# Mutations in a minibinder against NHP2-like protein 1

The target is NHP2-like protein 1 from Andropogoneae.

Target sequence: MESVVNPKAYPLADAQLTMGILDIIQQAANYKQLKKGANEATKTLNRGISEFVVMAADTEPLEILLHLPLLAEDKNVPYVFVPSKQALGRACGVTRPVIACSVTSNEGSQLKLQIQGLKDSIEKLLI

Starting binder sequence: DWLEELVRRLVRKGKIDALRRILRRSRDLLREIRQEYPGDRGEERSYEIRVLIRTIEKVLAEQ

The predicted pose of the binder on its target:
Amino acid sequence: MESVVNPKAYPLADAQLTMGILDIIQQAANYKQLKKGANEATKTLNRGISEFVVMAADTEPLEILLHLPLLAEDKNVPYVFVPSKQALGRACGVTRPVIACSVTSNEGSQLKLQIQGLKDSIEKLLI
Amino acid sequence: DWLEELVRRLVRKGKIDALRRILRRSRDLLREIRQEYPGDRGEERSYEIRVLIRTIEKVLAEQ
């Protein structure tokens, strides 16, 4: 009997999904469809403009993020952890670590199909 | 309390499995904190997670 899930973070994206998530975050930053930070992610969820939320599994203390899964479930928004806050920060276009971010809705976005594909992949982890 | 309201809303929406997953993760994290930080230091560091655990347990027990 073994656990395949790190007890600090669920769901945790595998390496392949992580690369796709970080790529779309970099593109979302360029299209101004990204809000960085746990407080900003919370605001996007409350406003109903979040497509999905990404968090870093190596956040210390991790408990500062644990309201985000609850809120995302309440709003029916997919959420996922990636392993590294340093990698997430680089994808967001900053030189500091980022512990959470939110990819936001834009009806005219060139990213619409790519975002939907990632949402579908993330939703499969949450089943 | 905003946390309790949120948990009750999730129950009303039928998201019991999500709450149980979050509860299990929170309990695992608490165990880890207590192993790494024995005594008063661990209790201080784990306060927020303990509040979360108690809130979910309380609301689920009412079901």

All structures and effects on binding are computed predictions, not measurements.

## Round 1: L10I

L10I is flagged as a possible affinity loss against the starting design, which remains the reference. Leu10, in binder helix 1, rests against target Leu70, Glu73 and Asp74. The variant cannot be placed reliably, so the contacts do not explain the result.

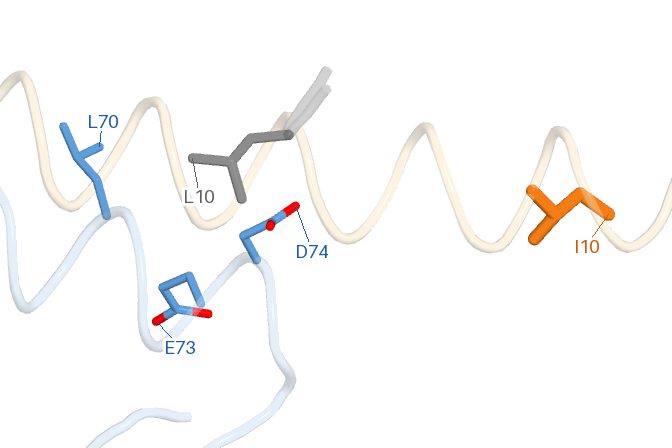
L10I overlaid on the reference pose near target Leu70, Glu73 and Asp74, with the old side chain gray, the new one orange and target residues blue. Dashes in these pictures mark polar contacts in a single prediction; the text follows the consensus of the predictions, so the two can differ.

## Round 2: L6Q

The predicted change in binding for L6Q is a decrease, and it is dropped. Leu6 of binder helix 1 covers target Leu70, Leu71 and Asp74. The variant's placement is uncertain, but a polar amide plausibly suits the two leucines poorly.

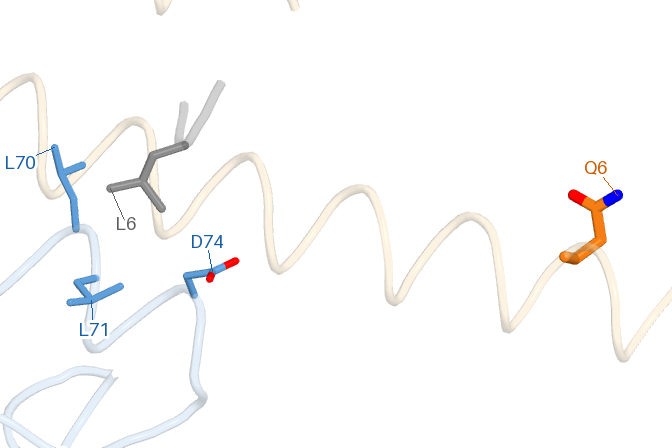
L6Q overlaid on the reference pose near target Leu70, Leu71 and Asp74.

## Round 3: L19F+R25E+I49T

Compared with the reference, L19F+R25E+I49T gives looser modelled binding and is discarded. In binder helix 2, Leu19 grazes target Leu70 and Arg25 lies against target Tyr10; Ile49 in helix 3 meets target Glu63 and Leu66. No dependable complex emerges, and no single mutation can be blamed.

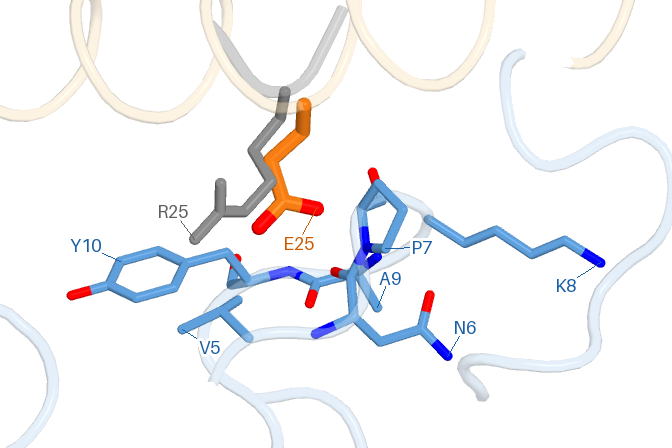
R25E overlaid on the reference pose beside target residues Val5 to Tyr10.

## Round 4: R21S

Predicted binding by the R21S variant resembles that of the reference, which stays. Arg21 in binder helix 2 contacts target Tyr10, forms a salt bridge with Glu73 and hydrogen-bonds to the Leu126 backbone. Serine only brushes Tyr10, and binder Leu29 loses target Leu62. The arginine's polar bonds apparently add little net benefit here.

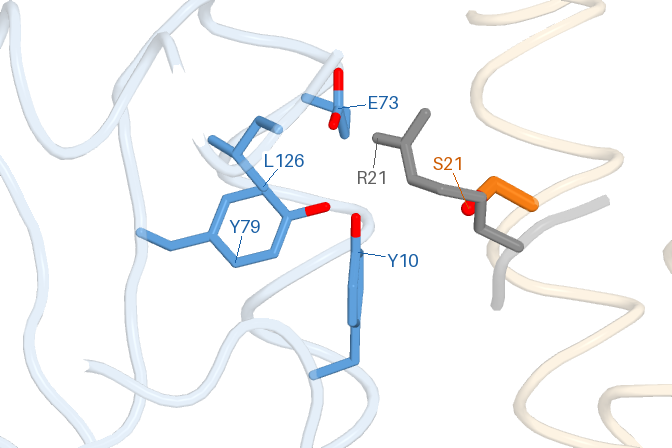
R21S with target Tyr10, Glu73, Tyr79 and Leu126.

## Round 5: I22M+S26L+R45E

Computed binding deteriorates after I22M+S26L+R45E, so the set is rejected. In binder helix 2, Ile22 sits on target Pro69 and Leu70, and Ser26 skims Leu66. Binder Arg45 in helix 3 lies near target Glu60, Pro61 and Glu63. A glutamate there might be repelled, but no reliable pose is obtained and the effects cannot be separated.

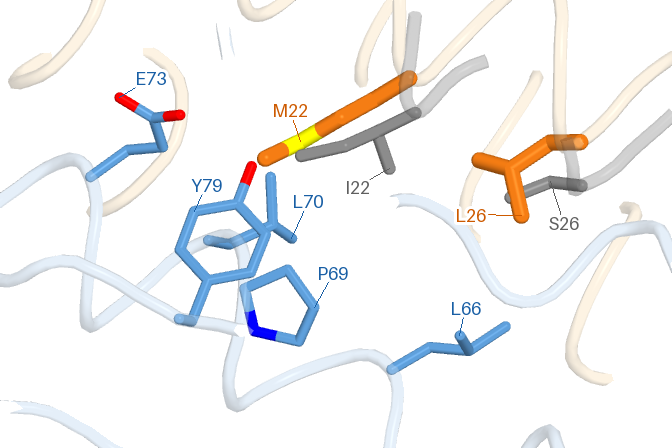
I22M and S26L with target Leu66, Pro69, Leu70, Glu73 and Tyr79.

## Round 6: L10I+R25M

L10I+R25M registers as a possible loss of affinity and is not kept. It alters the binder residues facing target Leu70, Glu73 and Asp74 (position 10) and Tyr10 (position 25), leaving the binding mode unresolved. L10I alone is already unfavorable in this background, so little can be concluded about methionine.

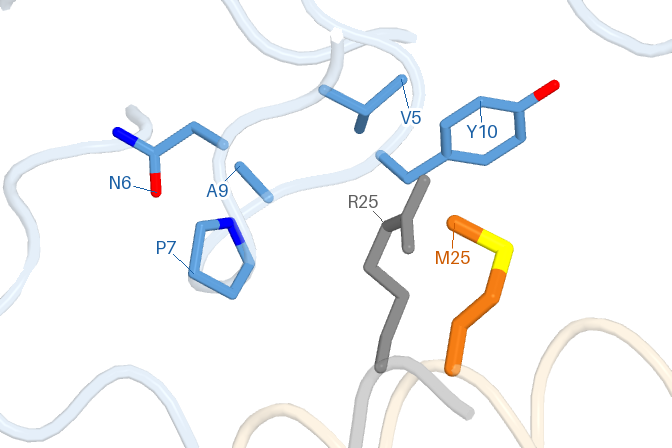
R25M overlaid on the reference pose near target Val5, Asn6, Pro7, Ala9 and Tyr10.

## Round 7: K15Q

For K15Q, the expected change in binding is a decrease, and lysine stays. From the loop after binder helix 1, Lys15 forms a salt bridge with target Glu73 and hydrogen-bonds to its backbone and to Asn76. The variant has no trustworthy pose; losing the positive charge is a likely cause.

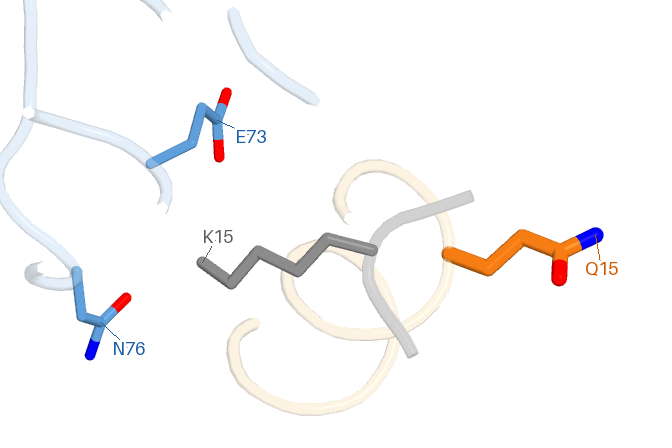
K15Q with target Glu73 and Asn76.

## Round 8: L6Y+A18K

Relative to the reference, L6Y+A18K is predicted to bind more loosely and is set aside. Binder Leu6 lies on target Leu70, Leu71 and Asp74, and Ala18 in binder helix 2 abuts target Glu73. The larger replacements may crowd this surface, though the complex is too uncertain to tell.

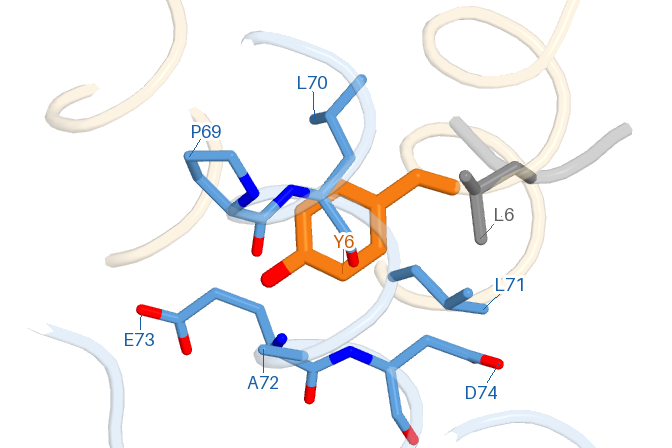
L6Y overlaid on the reference pose beside target residues Pro69 to Asp74.

## Round 9: D28A+I49V

Modelled binding by D28A+I49V surpasses that of the reference, and this variant becomes the new reference. In binder helix 2, Ala28 keeps the aspartate's contact with target Pro7, while Val49 retains target Leu66 but releases Glu63. Binder Leu29 gains target Leu66, and binder Arg45 forms a salt bridge with target Glu60. Smaller side chains may let the helices settle better, but neither mutation is tested alone.

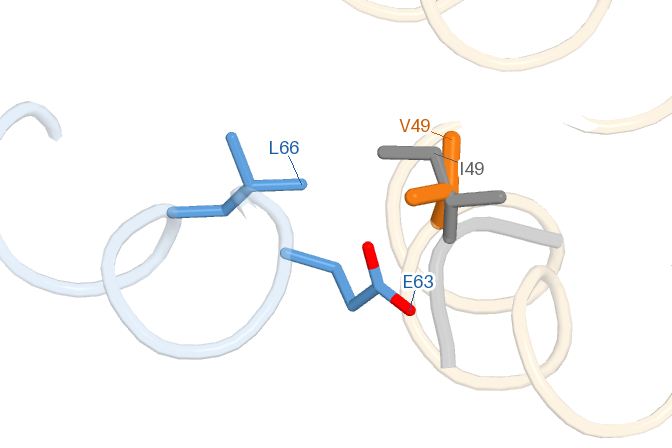
I49V with target Glu63 and Leu66.

## Round 10: R25M

Predicted binding improves greatly after R25M, which is carried forward. Binder Arg25 touches target Val5 and Tyr10, whereas methionine nestles among Lys8, Ala9, Tyr10 and Pro69. Binder Ala28 gains target Lys8, although binder Trp2 leaves target His67. A flexible, uncharged side chain seems to suit the largely nonpolar space between the target's N-terminal loop and the Pro69 helix. Unlike round 6, this background has Leu10, Ala28 and Val49.

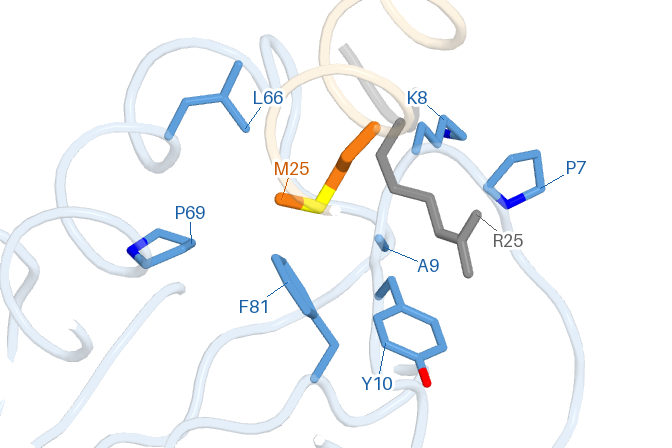
R25M with target Pro7 to Tyr10, Leu66, Pro69 and Phe81.

## Round 11: K15H+M25A+E32Q

K15H+M25A+E32Q is flagged for a possible large affinity loss and is discarded. It removes most of the binder's Met25 side chain and the charges that pair Lys15 with target Glu73 and Glu32, in helix 2, with target Lys8. Any of these could contribute, and no credible pose is found.

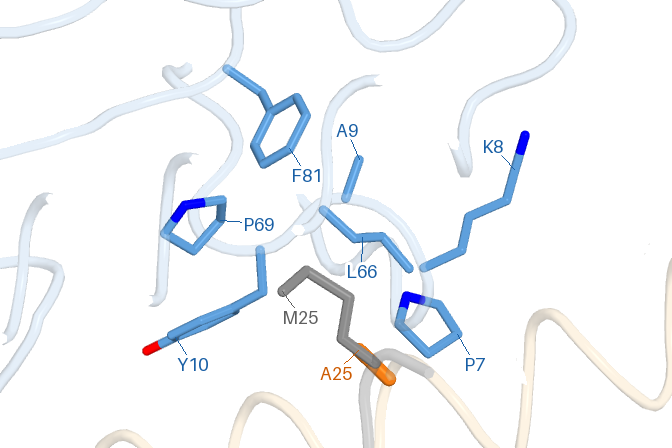
M25A overlaid on the reference pose near target Pro7 to Tyr10, Leu66, Pro69 and Phe81.

## Round 12: L3F+R9M

The computed change for L3F+R9M is a decrease in binding, so the reference stands. In binder helix 1, Phe3 engages target Leu70 more fully than leucine does, but Met9 gives up the arginine's salt bridge and close contact with target Asp74. Binder Trp2 and Leu52 gain target His67 and Leu70, respectively, while Met25 loses target Pro69. The added packing apparently fails to offset the losses.

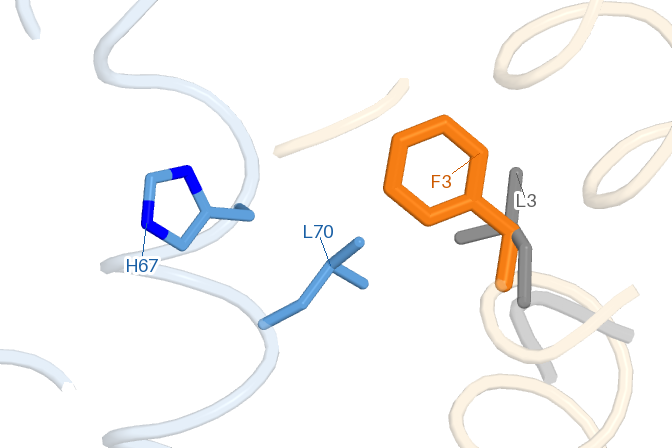
L3F with target His67 and Leu70.

## Round 13: I22W

Against the reference, I22W produces much looser predicted binding and is rejected. Tryptophan keeps the isoleucine's contacts with target Pro69 and Leu70 and adds Leu66, including a backbone hydrogen bond. However, binder Arg21 loses its salt bridge to target Glu73, and Met25 loses target Ala9 and Tyr10. The bulky ring probably displaces its neighbors from the target.

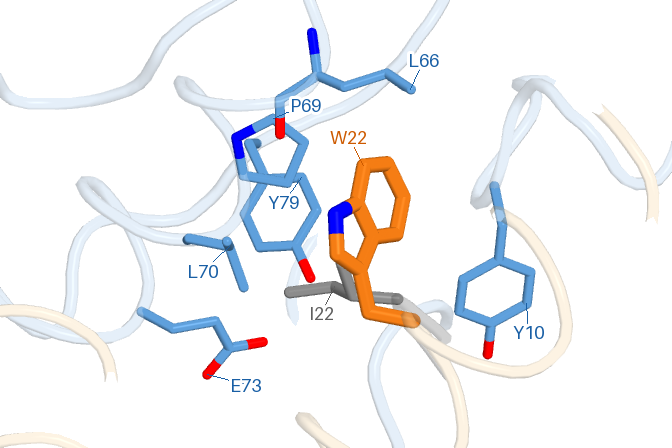
I22W with target Tyr10, Leu66, Pro69, Leu70, Glu73 and Tyr79.

## Round 14: V51Y

Expected binding by the V51Y variant is similar to that of the reference, and valine is kept. Neither side chain at this position in binder helix 3 makes lasting contact with the target.

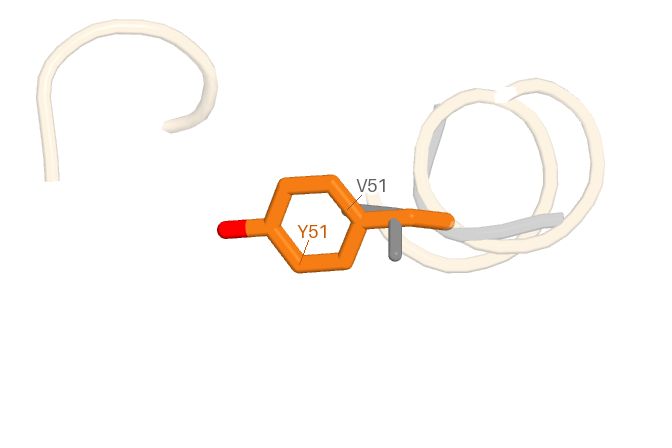
V51Y, with no target residue close enough to be drawn.

## Round 15: I22M+M25R

Modelled binding deteriorates sharply after I22M+M25R, and the pair is dropped. Binder Met22 adds target Leu66 to Pro69 and Leu70, but Arg25 exchanges target Ala9 and Pro69 for Pro7. Binder Trp2 regains target His67, while Arg21, Ala28 and Leu29 lose target Leu126, Lys8 and Leu66, respectively. Given round 10, the return to arginine probably explains much of the decline.

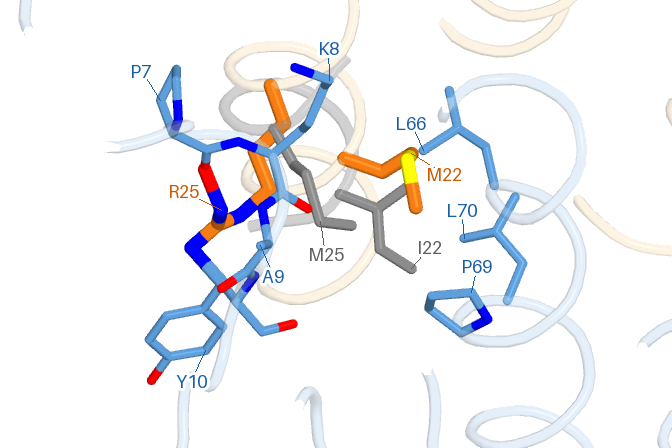
M25R and I22M with target Pro7 to Tyr10, Leu66, Pro69 and Leu70.

## Round 16: K13Y+I22Y+L29W

K13Y+I22Y+L29W is marked as a possible large drop in affinity and is not retained. Lys13 in binder helix 1 forms a salt bridge and a backbone hydrogen bond with target Asp74. Binder Ile22 covers target Pro69 and Leu70, and Leu29 in helix 2 meets target Lys8, Leu62, Glu63 and Leu66. The variant cannot be positioned with confidence; crowding by the rings and the lost charge are both plausible causes.

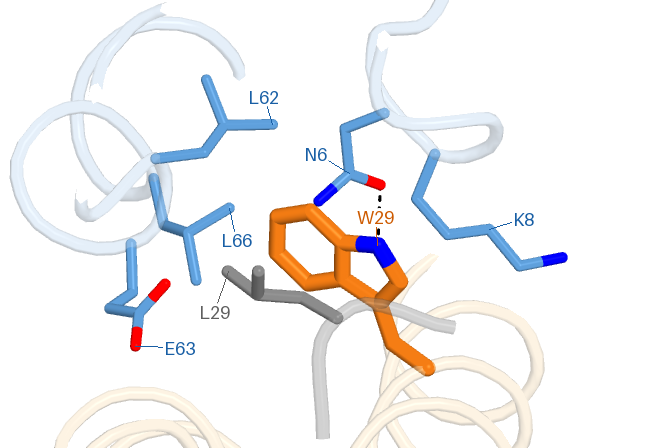
L29W with target Asn6, Lys8, Leu62, Glu63 and Leu66.

## Round 17: L10I+L29I+L52I

The predicted change for L10I+L29I+L52I is an increase in binding, and it becomes the reference. Binder Ile10 adds target Leu70 to the Glu73 and Asp74 contacts that leucine makes in this background. Ile29 keeps target Lys8, Leu62 and Leu66 but releases Glu63, and Ile52 in helix 3 stays on Leu66. Binder Leu6 gains target Leu71, and Met25 gains Leu66. Reshaping at constant size may refine the fit, but no mutation earns individual credit. The contrast with rounds 1 and 6 suggests that the effect of L10I depends on the surrounding sequence.

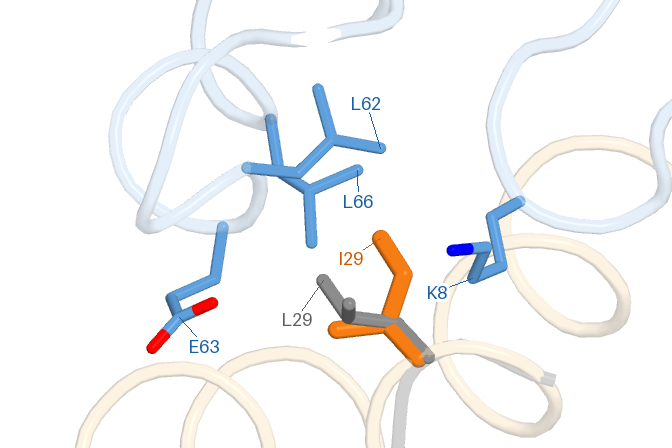
L29I with target Lys8, Leu62, Glu63 and Leu66.

## Final design

The best design overall is the round 17 variant, L10I+R25M+D28A+L29I+I49V+L52I relative to the start. It is predicted to bind far better than the starting binder, with a confidently modelled interface.

Final binder sequence: DWLEELVRRIVRKGKIDALRRILRMSRAILREIRQEYPGDRGEERSYEVRVIIRTIEKVLAEQ

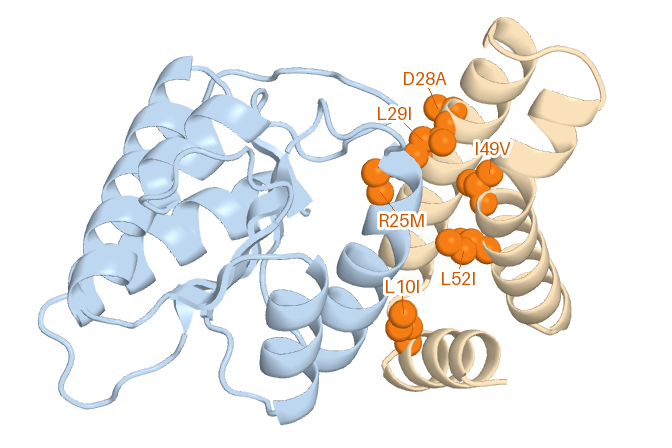
The final complex, with the target pale blue, the binder pale orange and side chains that differ from the start as orange spheres.

## What the predictions favor

The predictions favor medium-sized aliphatic side chains along target Leu62, Leu66, Pro69, Leu70 and Leu71, supplied by binder Leu6, Ile10, Ile22, Ile29 and Ile52. The clearest single gain is binder Met25, which in the final model spans target Lys8 to Tyr10, Leu66, Pro69 and Phe81. Small residues at binder positions 28 and 49 are favored as a pair.

Complementary charges border this core. Binder Lys15 against target Glu73 has the most direct support. Binder Arg9 and Lys13 at target Asp74, Glu32 at Lys8 and Arg45 at Glu63 also appear worth keeping, though they are changed only in combinations. Binder positions 21 and 51 tolerate the replacements tried.

The predictions disfavor glutamine at binder positions 6 and 15, arginine in place of Met25, and a large ring at position 22. New contacts are not expected to help when they cost the packing around Met25.